# Mutations in a minibinder against the IS66 accessory protein TnpB

The target was the IS66 family insertion sequence element accessory protein TnpB, from Lentisphaera.

Target sequence: MLEYFKDRKLKLHPEPVNLRKGFNGLTALSNLENLFAGDVYLFINRRRNLLKGLYWDEGGFCIFNKQLERGTFSDMSEAKTELSFREFLLMIHCCKGAYFKIK

Starting binder sequence: QPPYNSEEGKKEKIRIMLSLMRKYKKVYDGLSKKKKRKARALKRYWVEKIKGAKTIAEYRAYADELLKQVKALA

Co-folded model of the target and the binder:
């Protein structure tokens, strides 16, 4: 699943999002041309314990979800609107209040 | 055609793109692995043209052309 993101542009929405929004709400925060091109749009809630990734897999819209049981996703620069795959992995695996290592 | 920069123009672009994505999927799903690679290359090219459109007529014409070329792969 995450291997699919490796060579894609990963676009982080710059503001916290109420992730109770359904598919239609998340697509409204995205650009359809970019989704069709294969870009992934990433959204984080205000508590920073839930992340959604919206993408189109050549057959339909898909939503990747990760909810932390403990801790919060690492902060990225507020000016950064596109993440490298490595930055994305660091954000989702090097969480504050959770102890694990990324090599 | 609604003005390109208006709210009506934005809604029309969304309608065109959703229609293109649905129709592209129907053709794409039936293509061989080799033809799927060609279809993805065509998509990459035409999406850049679509993003550069300055009128709804251009936007629609580019979307139609992509679909036409992908259908030709079938």
């Amino acid at each position: 699943m995450l291997e699919y993101f490796k060579d894609r542009k990963l676009k982080l929405h710059p503001e916290p999002v109420n992730l109770r929004k359904g598919f239609n709400g998340l697509t409204a925060l995205s650009n359809l041309e970019n989704l069709f091109a294969g870009d992934v749009y990433l959204f984080i809630n205000r508590r920073r314990n839930l992340l959604k990734g919206l993408y189109w897999d050549e057959g339909g819209f898909c939503i990747f979800n990760k909810q932390l049981e403990r801790g919060t996703f690492s902060d990225m620069s507020e000016a950064k609107t596109e993440l490298s795959f490595r930055e994305f992995l660091l954000m989702i695996h090097c969480c504050k209040g959770a102890y694990f290592k990324i090599k | 055609q609604p003005p390109y920069n208006s709210e009506e123009g934005k809604k029309e672009k969304i309608r065109i793109m959703l229609s293109l994505m649905r129709k592209y999927k129907k053709v794409y799903d039936g293509l061989s692995k080799k033809k799927k690679r060609k279809a993805r290359a065509l998509k990459r090219y035409w999406v850049e043209k679509i993003k550069g459109a300055k009128t709804i007529a251009e936007y629609r014409a580019y979307a139609d052309e992509l679909l036409k070329q992908v259908k030709a792969l079938a």

All structures and binding changes described here were predicted by computation rather than measured.

Trial 1. The mutation was I to V at position 14, in the binder's first helix, where isoleucine rested against target L32. Predicted affinity stayed about level, and the starting design remained the running best. Valine also reached L32, so the extra carbon of isoleucine probably added little.

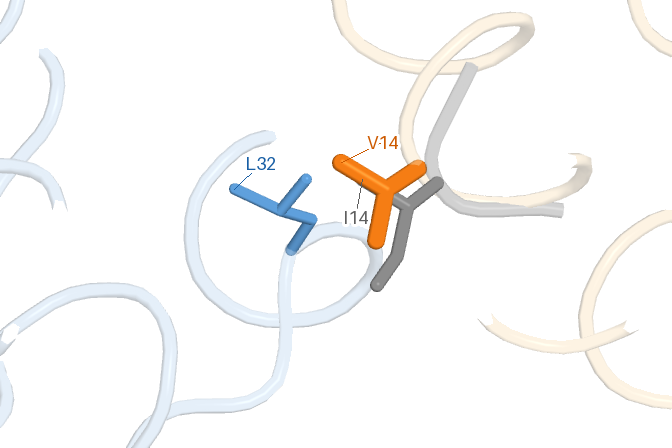
I to V at position 14 beside target L32, with the old side chain in gray, the new one in orange and target residues in blue. These views use one predicted model apiece and draw its polar contacts as dashes; the text follows the consensus of the predictions, so the two can differ.

Trial 2. In the second helix, K to E at position 51 replaced a lysine that lay against target E33 and hydrogen-bonded to target N34. The variant was expected to be a weaker binder and was dropped. Glutamate still touched E33 but lost the hydrogen bond, and placing one negative charge beside another likely added to the cost.

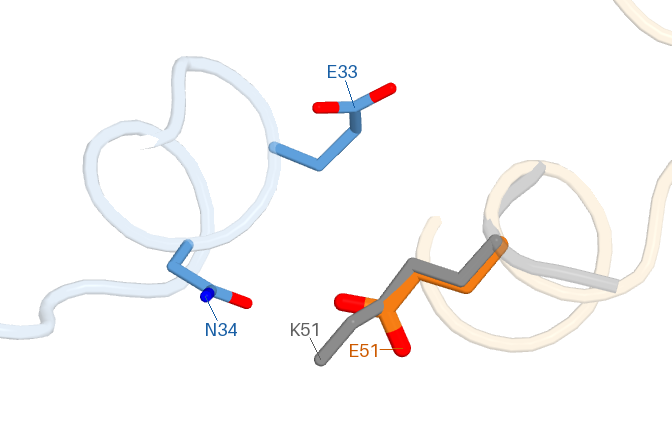
K to E at position 51, with target E33 and N34.

Trial 3. K to Y at position 43 changed a second-helix lysine that contacted target F36, hydrogen-bonded to its backbone and formed a salt bridge with target E58. Predicted affinity fell sharply, and lysine stayed. The variant could not be placed reliably on the target, so its contacts were unknown. A bulky, rigid ring may have been unable to fit where lysine reached the target backbone.

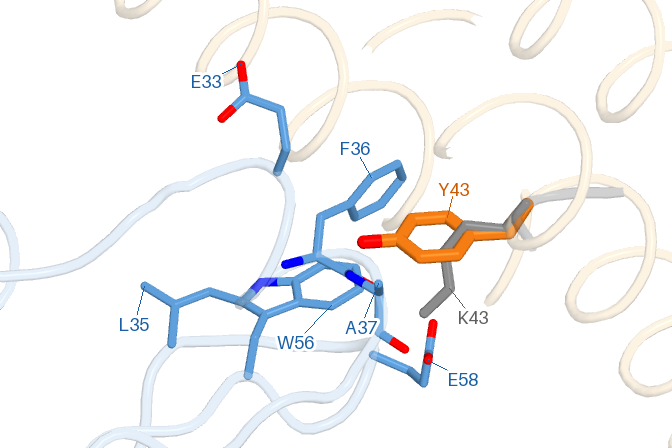
K to Y at position 43, overlaid on the earlier design's pose, with target E33, L35, F36, A37, W56 and E58.

Trial 4. M to N at position 21 altered a first-helix methionine nestled against the aromatic target residues F36, W56 and F61. This design scored far below the running best and was discarded. No dependable bound arrangement emerged. Asparagine, being short and polar, was presumably a poor substitute for a flexible nonpolar chain among those rings.

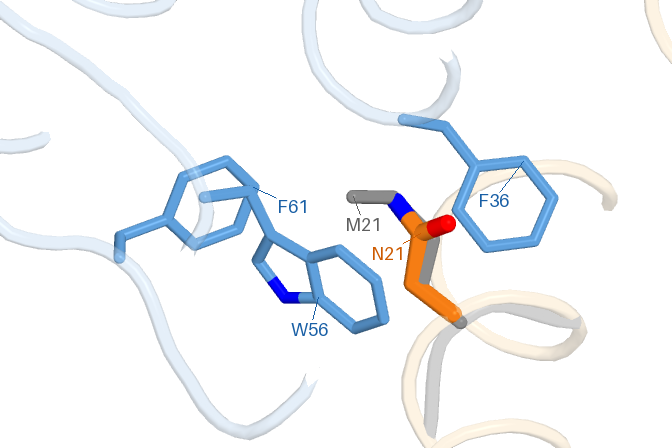
M to N at position 21, overlaid on the earlier design's pose, with target F36, W56 and F61.

Trial 5. One turn along the same helix, Y to L at position 24 replaced a tyrosine that leaned on target F36 and W56. The mutation was expected to reduce affinity and was not kept. Leucine retained only the F36 contact, suggesting that a smaller hydrophobic group could not cover the surface spanned by the ring.

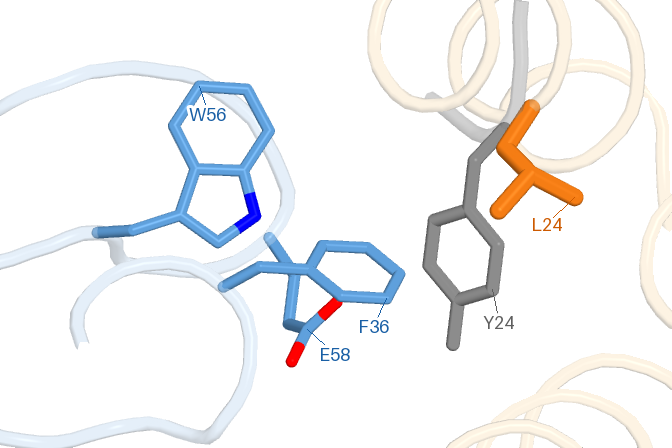
Y to L at position 24, with target F36, W56 and E58.

Trial 6. D to N at position 29 changed a first-helix aspartate that only grazed target E58. Predicted affinity rose, and this variant became the running best. Asparagine merely brushed target G59, but binder Y24 gained a hydrogen bond to E58 and binder K25 came against target W56. Removing a negative charge near E58 may have eased repulsion and let this stretch of helix settle against the target loop.

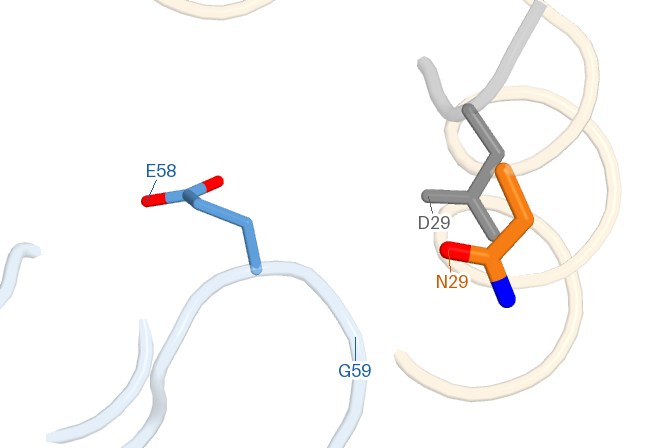
D to N at position 29, with target E58 and G59.

Trial 7. With binder N29 now in place, M to N at position 17 replaced a first-helix methionine lying across L32, E33 and F36 of a target helix. The mutation was predicted to be severely damaging and was rejected. Asparagine touched only L32. The position seemed to need methionine's length and nonpolar character to reach along the helix to F36.

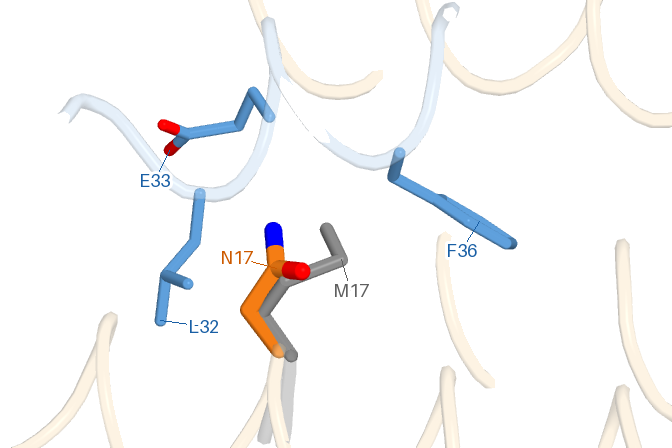
M to N at position 17, with target L32, E33 and F36.

Trial 8. K to Y at position 43 was tried again, this time on the design carrying N29. The lysine still contacted target F36, bonded to its backbone and paired with target E58. The variant was expected to be a much weaker binder and was set aside. Again no trustworthy placement was found, consistent with the ring being a poor fit in either background.

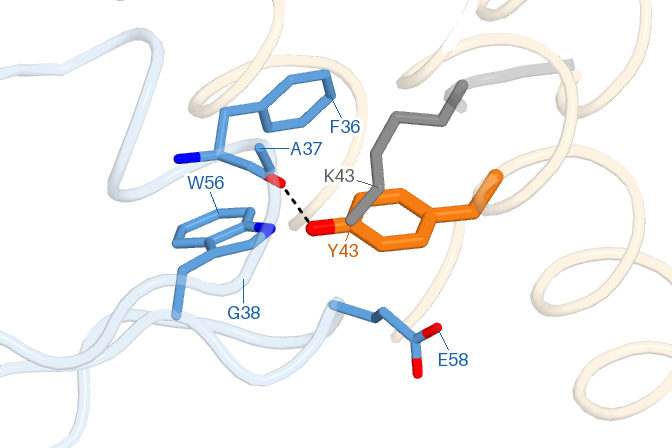
K to Y at position 43, with target F36, A37, G38, W56 and E58.

Trial 9. I to P at position 14 changed a first-helix residue that by now made only glancing contact with target L32. Proline was predicted to be tolerated, though it was not carried forward. It touched L32 just as lightly. Proline often disturbs helices, but any distortion here apparently mattered little at the edge of the interface.

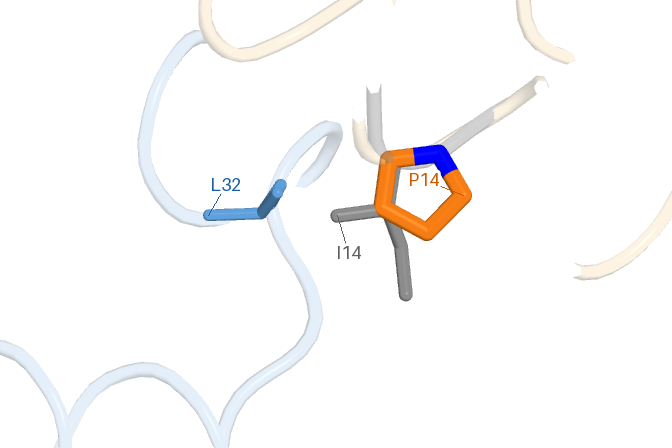
I to P at position 14, with target L32.

Trial 10. Y to P at position 24 replaced the first-helix tyrosine, which now sat against target F36 and hydrogen-bonded to target E58. The variant scored below the running best and was dropped. Proline made no lasting contact with the target. Binder K25 also lost target W56 and binder R40 lost E58, although binder V47 gained target E33 and A37. Loss of the ring probably explained the result, perhaps together with strain in the helix.

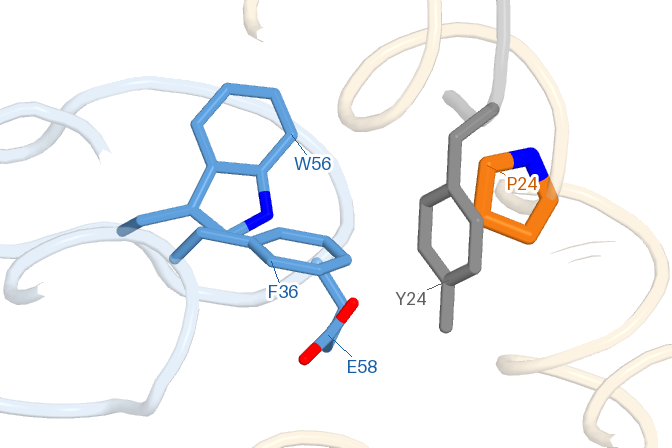
Y to P at position 24, with target F36, W56 and E58.

Trial 11. M to Q at position 21 returned to the first-helix methionine that met target F36, W56 and F61. Predicted affinity fell steeply, so methionine was retained. The modelled complex was too uncertain to assign contacts. Glutamine is close to methionine in length, yet it fared poorly as asparagine had, which pointed to polarity as the likely problem in this aromatic patch.

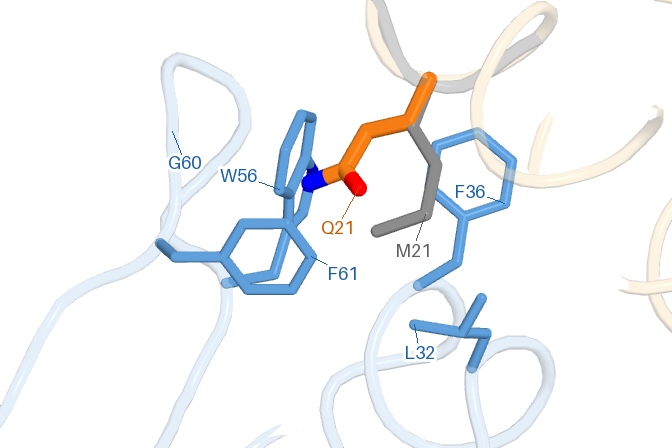
M to Q at position 21, overlaid on the earlier design's pose, with target L32, F36, W56, G60 and F61.

Trial 12. Y to K at position 24 exchanged the first-helix tyrosine that touched target F36 and bonded to target E58. This was predicted to be damaging, and the running best stood. Lysine kept contact with F36 and formed a salt bridge with E58. Binder K43 also came against E58 as binder R40 left it, and binder V47 reached target A37. With leucine, proline and lysine all falling short, the aromatic ring appeared to be worth more than a new charge pair.

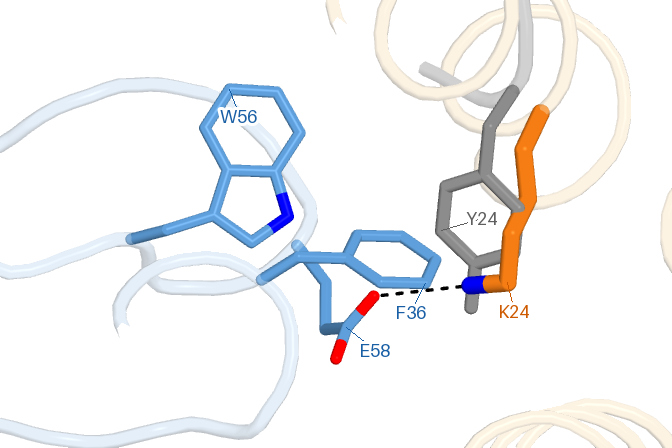
Y to K at position 24, with target F36, W56 and E58.

Trial 13. In the second helix, I to V at position 50 shortened a side chain that just skimmed target E33. The mutation was expected to reduce affinity and was not adopted. Valine had no persistent target contact, binder K51 lost its hold on target E33 and N34, and binder V47 traded target F36 for A37. Binder W46 gained F36 and binder K25 bonded to the backbone of target G59, apparently without making up the loss. Isoleucine may have helped position its neighbors.

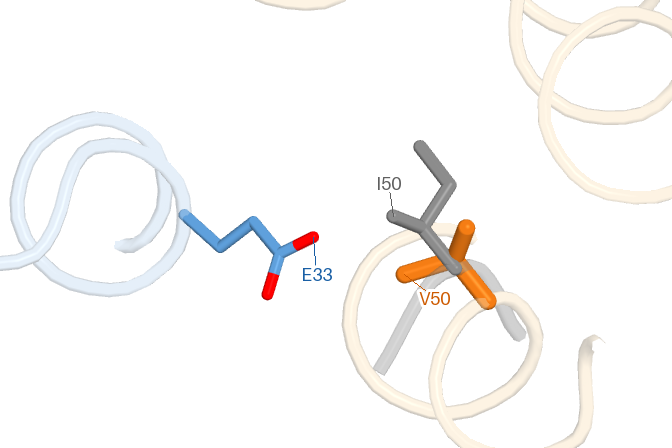
I to V at position 50, with target E33.

Trial 14. K to N at position 43 replaced the second-helix lysine that touched target F36, bonded to its backbone and made a salt bridge with target E58. The variant scored about level with the running best, which kept its lysine. Asparagine preserved both interactions with F36 and hydrogen-bonded to E58. Elsewhere, binder N29 bonded to the backbone of target G59 and binder V47 met target A37. A positive charge thus seemed dispensable if the side chain fitted and could donate hydrogen bonds.

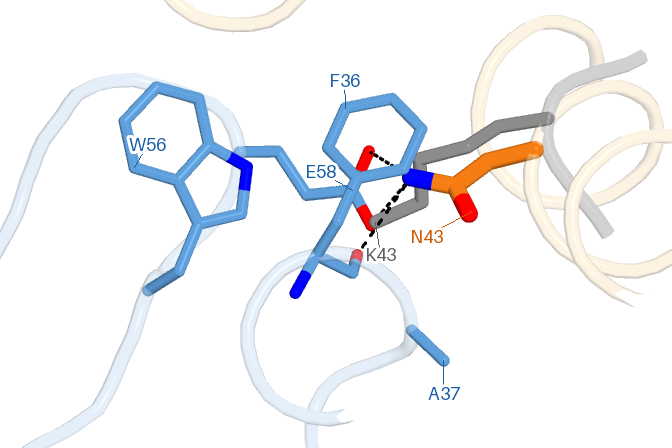
K to N at position 43, with target F36, A37, W56 and E58.

Trial 15. K to A at position 25 changed a first-helix lysine lying against target W56 and G59. The mutation was expected to enhance affinity, and it joined N29 in a new running best. Alanine touched the same residues, so the contacts alone did not explain the gain. A small, helix-favoring residue may have sat there more easily than a long, charged one.

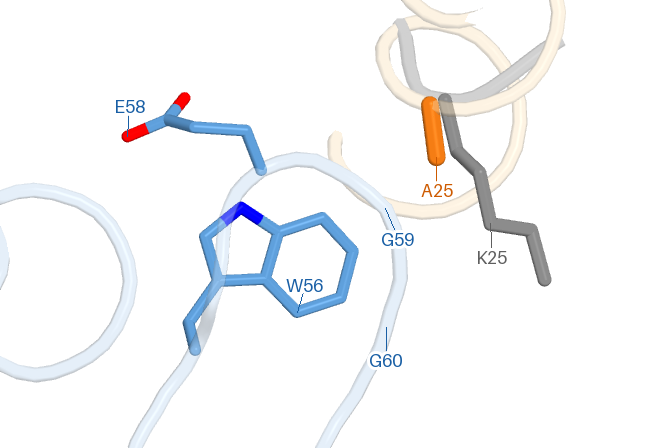
K to A at position 25, with target W56, E58, G59 and G60.

Trial 16. Y to T at position 4 altered a loop residue near the binder's N terminus that had no consistent contact with the target. Predicted affinity was essentially unchanged, and the mutation was left out. Threonine likewise made no stable contact. A salt bridge appeared between binder K13 and target E33, without evident benefit.

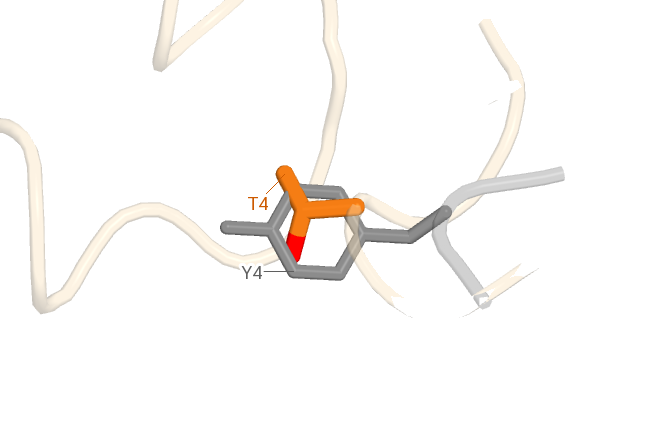
Y to T at position 4, with no target residue near enough to be drawn.

The best design overall combined D to N at position 29 with K to A at position 25. It was expected to be a much stronger binder than the starting design, and its interface was predicted with confidence.

Final binder sequence: QPPYNSEEGKKEKIRIMLSLMRKYAKVYNGLSKKKKRKARALKRYWVEKIKGAKTIAEYRAYADELLKQVKALA

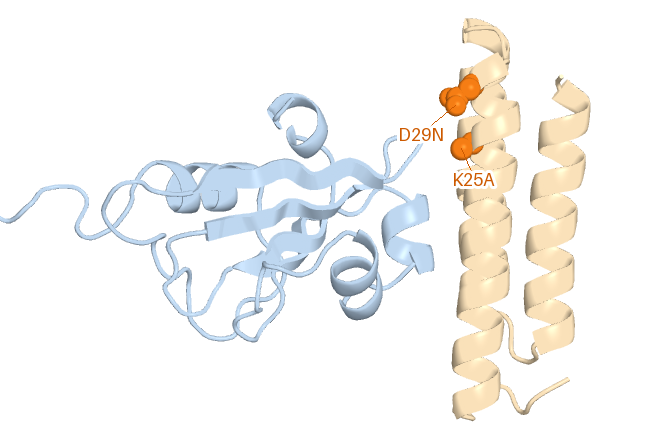
The whole final complex, with the target in pale blue, the binder in pale orange and the side chains that differ from the start as orange spheres.

The predictions favored a nonpolar core around target F36, extending to target L32, W56 and F61. Binder M17 and M21 were central to it, with L18, L20, V47 and L66 adding contacts that were not tested. Positions 17 and 21 appeared to need long hydrophobic side chains, and position 24 did best with tyrosine, which could both cover F36 and hydrogen-bond to target E58.

Around that core, the predictions favored side chains suited to the target's acidic E33 and E58. On the binder, that meant a hydrogen-bond donor such as lysine or asparagine at 43, lysine at 51 with isoleucine beside it at 50, and neutral asparagine at 29. Alanine was preferred to lysine at 25, while positions 4 and 14 tolerated the substitutions tried. The changes to avoid, by these predictions, were polar amides at 17 or 21, loss of the ring at 24, tyrosine at 43, a shorter side chain at 50, and negative charge at 29 or 51.